# Redesigning a nanobody against an HTH hxlR-type domain-containing protein

## The starting design

The starting design was a nanobody (VHH) that lay across helices, strands and loops of its target, an HTH hxlR-type domain-containing protein. All structures and binding effects described here were predicted by computation, and none was measured.

Target: MKKTVTGCSVEEAMHLLGGRWRLLIVSYLVDGPQRFNELRRLMPGISQRMLTLDLRALEEAGLIKRTVYPTVPVKVEYSLTEDGSRLEKVVAVVKEFGLWLKDRDAQAADARDSSPELVI

Starting nanobody: EVQLVESGGGLVQPGGSLTLSCAASGFNSSEYILAWYRQAPGKKRELVAGILYSGTAFYADSVKGRFTISRDNAKNSVYLQMNSLRAEDTAVYYCAALYIMLVDFGEEYAYWGQGTLVTVSS

Numbering is sequential along each chain and follows no antibody scheme.

CDR3 supplied most of the interface. Its Tyr99, Ile100 and Met101 lay against the target's Thr52, Leu55, Arg56, Arg66 and Val68, while Leu102 through Phe105 covered a patch that included the target's Phe36, Asn37, Gln48 and Val74. CDR2 rested on the target around Pro70, and Glu31 of CDR1 formed a salt bridge with the target's Arg56.

Each round applied one or more replacements to the incumbent, the best design up to that point.

## Round 1: Y99L

With Y99L in CDR3, the modelled interface deteriorated. Tyr99 had rested against the target's Thr52 and hydrogen-bonded to Arg56, whereas leucine only grazed Arg56. The binder's Ile100 also lost contact with the target's Val68. Leucine probably lacked the reach and polar tip that this site rewarded, and Tyr99 stayed.

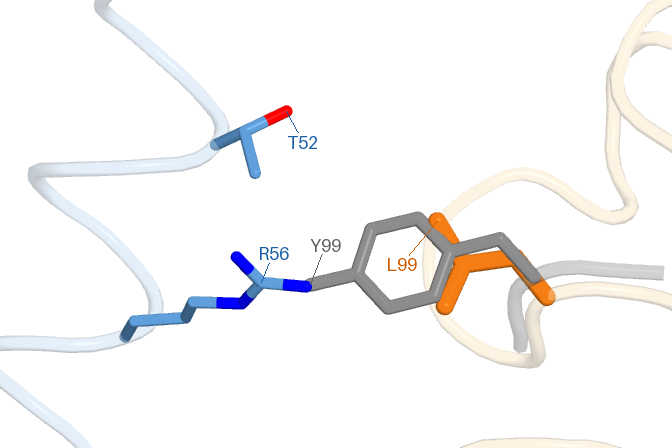
Y99L beside the target's Thr52 and Arg56, with the old side chain gray, the new one orange and target residues blue. The close-ups each come from a single predicted structure, whose polar contacts are dashed; the text follows the consensus of the predictions, so the two can differ.

## Round 2: F105T

F105T in CDR3 gave a better predicted binder, which became the incumbent. Phenylalanine had touched the target's Phe36, Asn37, Arg40 and Gln48. Threonine kept only Phe36 and Asn37, but its backbone hydrogen-bonded to Asn37.

The binder's neighbouring Asp104 traded a hydrogen bond to the target's Phe36 backbone for one to the Val76 backbone, settling against Lys75 and Val76. The smaller residue may have let the loop seat more favorably.

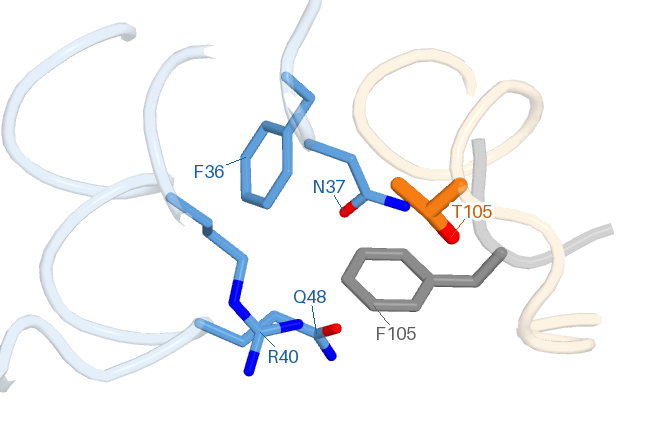
F105T with the target's Phe36, Asn37, Arg40 and Gln48.

## Round 3: D104W

The CDR3 replacement D104W was predicted to be highly damaging and was dropped. In the incumbent, Asp104 formed a salt bridge with the target's Arg35 besides its bond to the Val76 backbone. The variant could not be placed reliably, so its contacts were unknown. A bulky, neutral indole was probably a poor substitute for a compact carboxylate.

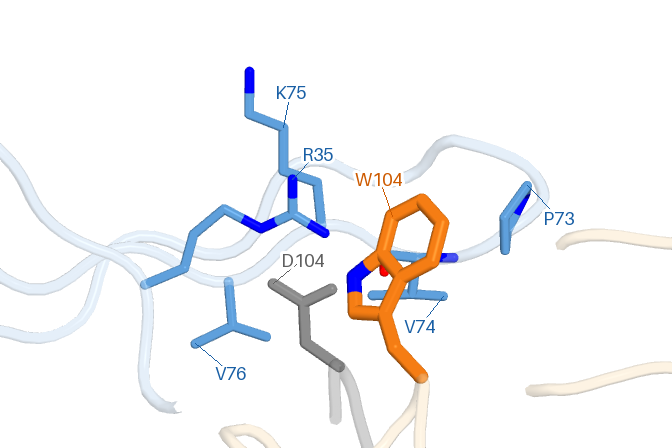
D104W with the target's Arg35, Lys75 and Val76.

## Round 4: I100M

I100M in CDR3 made the modelled interaction much weaker, so isoleucine remained. Ile100 had sat against the target's strand residues Arg66 and Val68, but methionine yielded no dependable binding arrangement. Both side chains are hydrophobic, which suggests that the stiff, branched shape of isoleucine mattered.

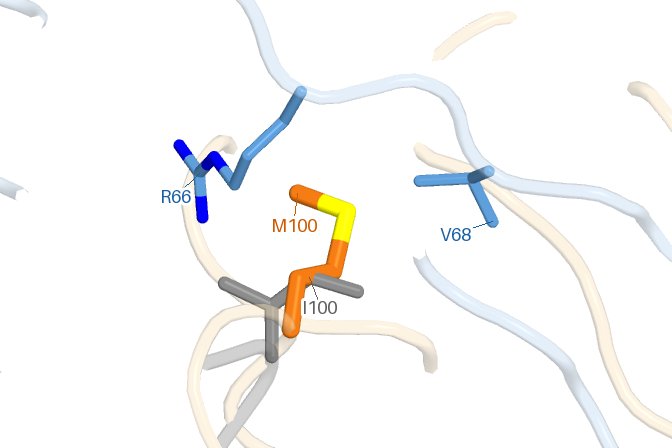
I100M beside the target's Arg66 and Val68.

## Round 5: T105A

The predicted effect of T105A was strongly negative, and threonine was kept. Alanine merely brushed the target's Asn37 and Gln48, giving up the Phe36 contact and the hydrogen bond to Asn37. The binder's Asp104 lost its hold on the target's Lys75 and Val76. Smallness alone thus seemed insufficient, and the shape of threonine may have supported the loop.

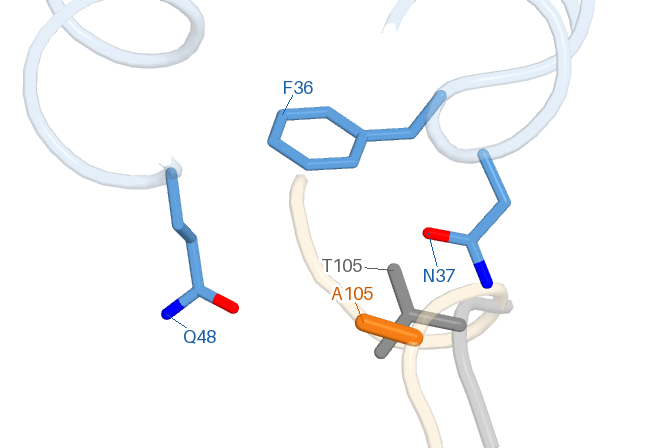
T105A with the target's Phe36, Asn37 and Gln48.

## Round 6: F58Y and M101Y

When F58Y in CDR2 was combined with M101Y in CDR3, the modelled interface improved, and both entered the incumbent. Tyr58 touched the target's Pro70 and Val74, just as phenylalanine had. Tyr101 retained methionine's contacts with the target's Thr52, Leu55 and Tyr78, added Arg56, and hydrogen-bonded to Glu59 and Arg66.

The gain came even though the binder's Glu31 now lay near the target's similarly charged Glu60. The new contacts pointed toward position 101, but neither replacement was tested alone, so neither can take the credit.

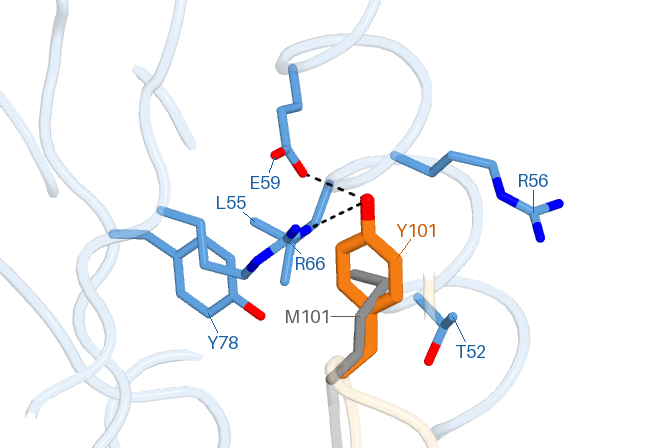
M101Y among the target's Thr52, Leu55, Arg56, Glu59, Arg66 and Tyr78.

## Round 7: T56V and Y101K

Pairing T56V in CDR2 with Y101K produced a far poorer predicted binder, and neither was retained. Thr56 had touched the target's Pro70, and Tyr101 had sat by its Arg56 and Arg66. No credible complex emerged for the variant. Those arginines may have repelled lysine, although losing the threonine hydroxyl could also have contributed.

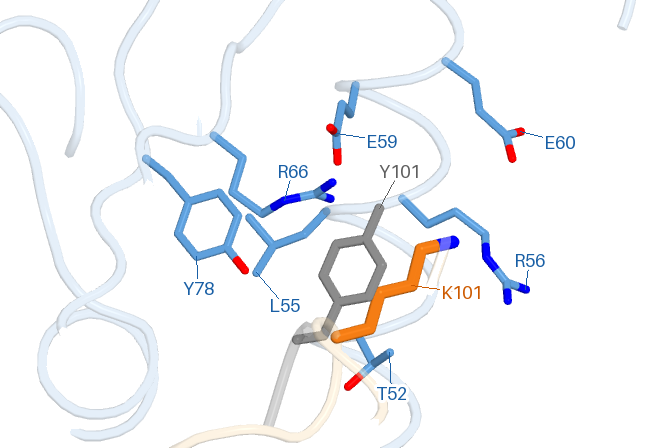
Y101K, laid onto the earlier design's pose, near the target's Arg56, Glu59, Glu60 and Arg66.

## Round 8: D104I

Under D104I the modelled interface deteriorated sharply, leaving the incumbent in place. The variant had no trustworthy placement. Isoleucine is much smaller than tryptophan, so bulk alone seemed an unlikely explanation for both results. Neither residue could reproduce aspartate's salt bridge to the target's Arg35.

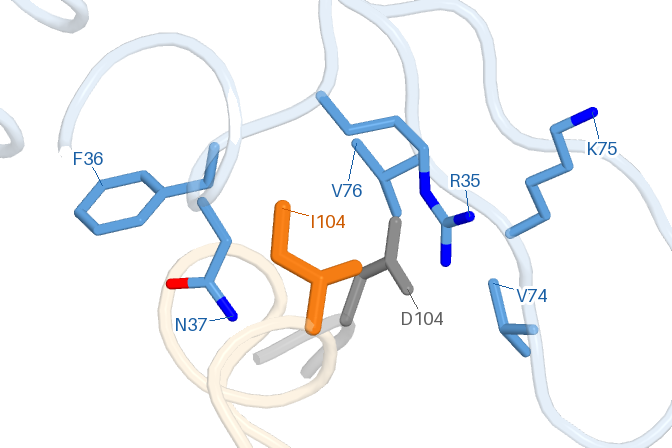
D104I with the target's Arg35, Phe36, Asn37 and Val76.

## Round 9: Y58F and T105L

Together, Y58F and T105L were predicted to be severely damaging and were discarded. Phe58 kept the contacts with the target's Pro70 and Val74. Leu105 reached the target's Phe36, Arg40 and Gln48, much like the original phenylalanine, but lacked threonine's backbone bond to Asn37.

Hydrogen bonds from the binder's Tyr99 to the target's Arg56, and from Asp104 to the target's Val76 backbone, also disappeared. This suggested a disturbed CDR3, though the effects of the two replacements could not be separated.

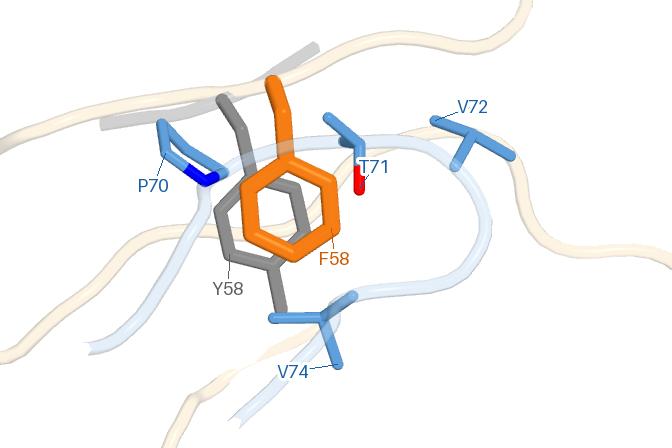
Y58F beside the target's Pro70, Thr71, Val72 and Val74.

## Round 10: Y101P

Y101P had a strongly negative predicted effect and was rejected. Tyrosine had spanned the target's surface from Thr52 to Tyr78, while the proline variant found no convincing fit. Proline probably left that surface uncovered, and its ring may have distorted the CDR3 backbone.

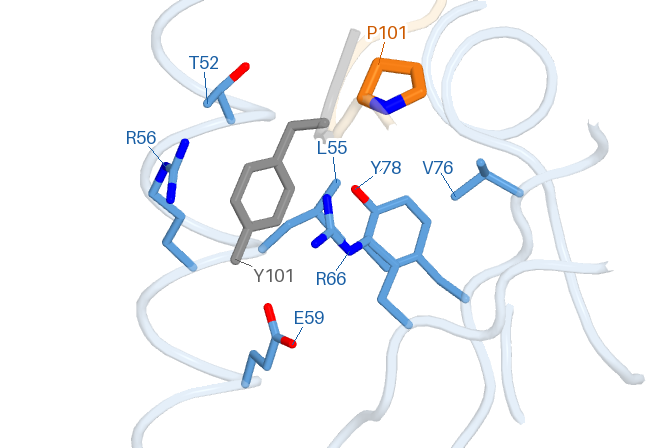
Y101P with the target's Thr52, Leu55, Glu59, Arg66 and Tyr78.

## Round 11: Y101W

Y101W was predicted to be tolerated, with essentially no change, so the incumbent kept tyrosine. Tryptophan touched the same target residues, but lay against Glu59 and Arg66 without hydrogen-bonding to them. Elsewhere, the binder's Glu31 was no longer close to the target's Glu60, and Thr105 lost its packing against the target's Asn37. Broad aromatic coverage could apparently make up for tyrosine's hydrogen bonds.

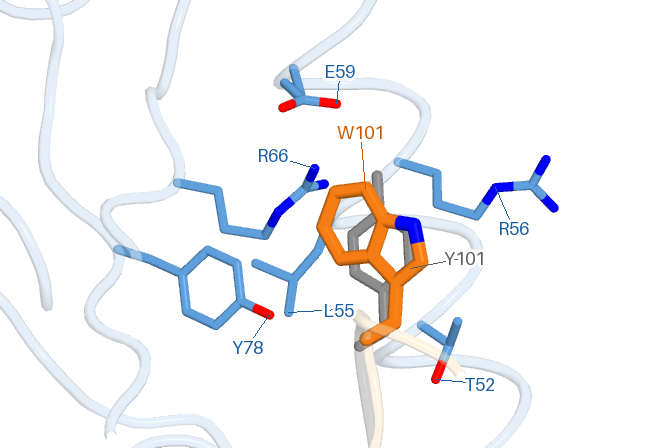
Y101W among the target's Thr52, Leu55, Arg56, Glu59, Arg66 and Tyr78.

## Round 12: D104L

The modelled interaction became far weaker with D104L, and aspartate stayed. No reliable complex was obtained. Leucine resembles aspartate in length and branching, which strengthened the inference that the site by the target's Arg35 and Val76 backbone needed polar chemistry.

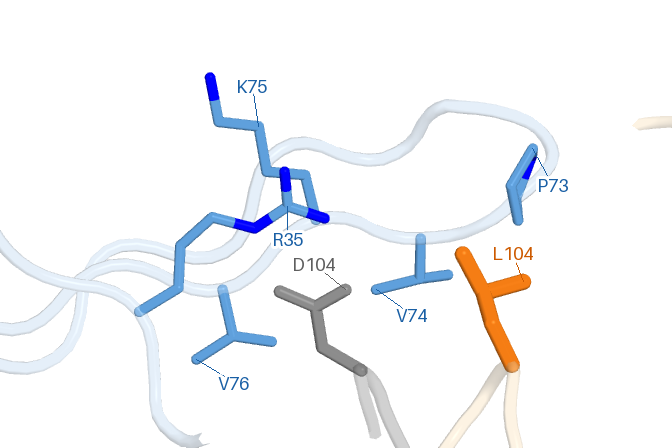
D104L, superimposed on the earlier design's pose, with the target's Arg35, Lys75 and Val76.

## Round 13: L52Y and Y99G

L52Y in CDR2, together with Y99G, gave a much poorer predicted binder, which was set aside. Leu52 had contacted the target's Val68, and Tyr99 its Thr52 and Arg56. How the variant would sit remained uncertain. Tyrosine may have crowded Val68, glycine may have left a gap and loosened CDR3, or both.

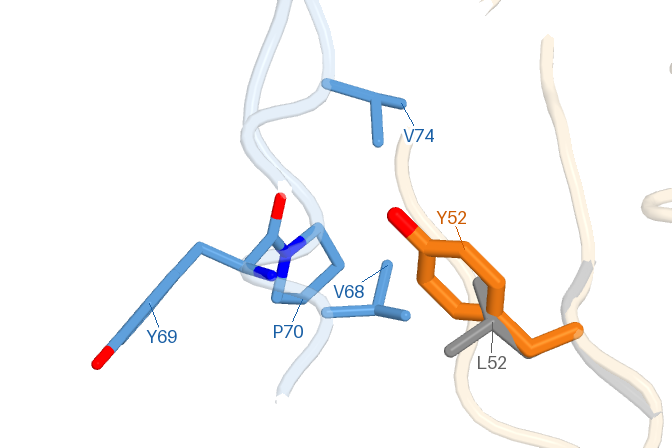
L52Y, laid onto the earlier design's pose, near the target's Val68, Tyr69, Pro70 and Val74.

## Round 14: Y58F and L102R

With Y58F and the CDR3 replacement L102R, the modelled interface deteriorated greatly, and the incumbent stood. Leu102 had nestled against the target's Phe36 and Gln48, but the variant could not be positioned with confidence. A long, charged arginine plausibly suited that partly hydrophobic spot poorly, although Y58F may have shared the cost.

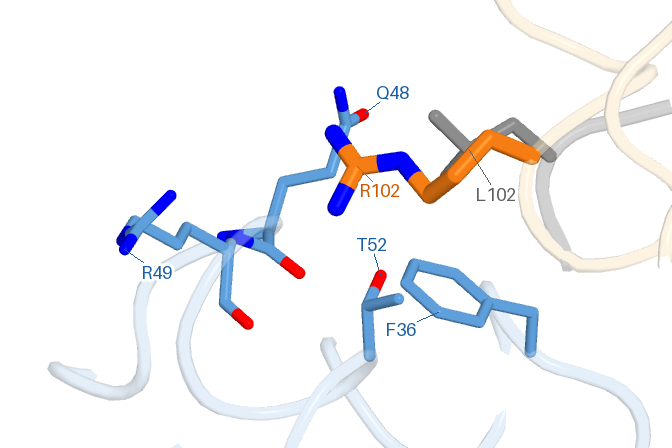
L102R, overlaid on the earlier design's pose, with the target's Phe36, Gln48, Arg49 and Thr52.

## Round 15: Y58F and D104N

Y58F with D104N was predicted to be very damaging, and neither was adopted. Phe58 touched the target's Pro70 but no longer Val74. Asn104 hydrogen-bonded to the target's Val74 backbone, losing the Arg35 salt bridge and the contacts with Lys75 and Val76. A new salt bridge from the binder's Glu107 to the target's Arg40 did not compensate.

Asparagine is nearly a neutral copy of aspartate, so the result was consistent with a need for negative charge, though Y58F prevented a clean comparison.

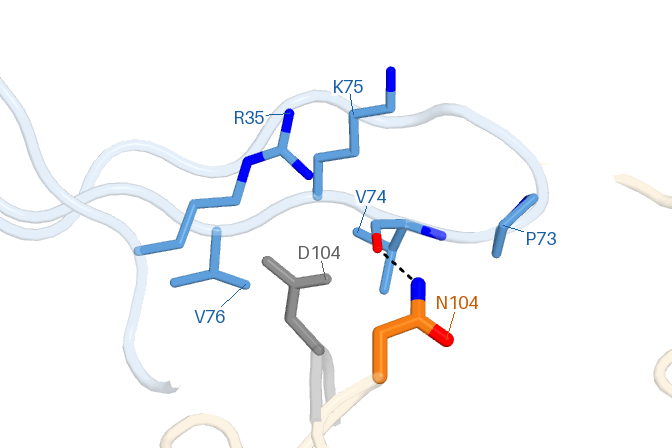
D104N with the target's Arg35, Val74, Lys75 and Val76.

## The resulting design

The best design overall came from round 6 and carried F58Y, M101Y and F105T. It was a far better predicted binder than the start, with an interface modelled at moderate confidence.

Final nanobody: EVQLVESGGGLVQPGGSLTLSCAASGFNSSEYILAWYRQAPGKKRELVAGILYSGTAYYADSVKGRFTISRDNAKNSVYLQMNSLRAEDTAVYYCAALYIYLVDTGEEYAYWGQGTLVTVSS

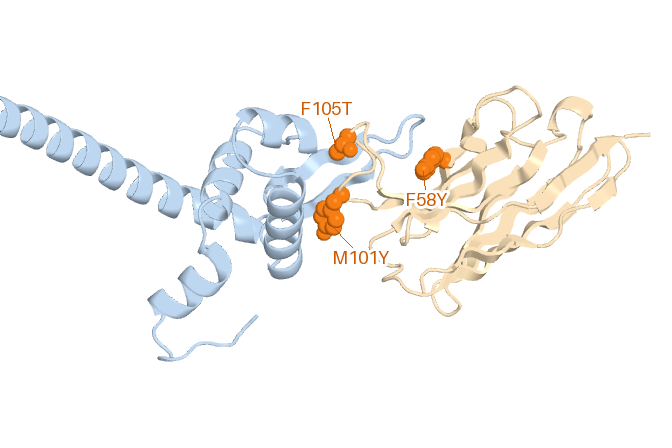
The whole final complex, with the target pale blue, the binder pale orange and the side chains changed by F58Y, M101Y and F105T as orange spheres.

## What this target wants from a binder

The predictions favored an interface carried by binder positions 99 to 105. Against the target's helix around Thr52 and Arg56, they preferred tyrosine at 99 and a large aromatic, tyrosine or tryptophan, at 101. They also favored branched isoleucine at 100, negatively charged aspartate at 104 facing the target's Arg35, and compact threonine at 105 beside its Phe36 and Asn37. The binder's Leu52, Thr56, Tyr58 and Leu102 supplied further packing, but were changed only in pairs, so their individual requirements remained uncertain.

The predictions disfavored hydrophobic residues at 104, leucine at 99, methionine at 100, proline at 101, and alanine or phenylalanine at 105. Less directly, the paired replacements argued against positive charge at 101 or 102, asparagine at 104 and leucine at 105.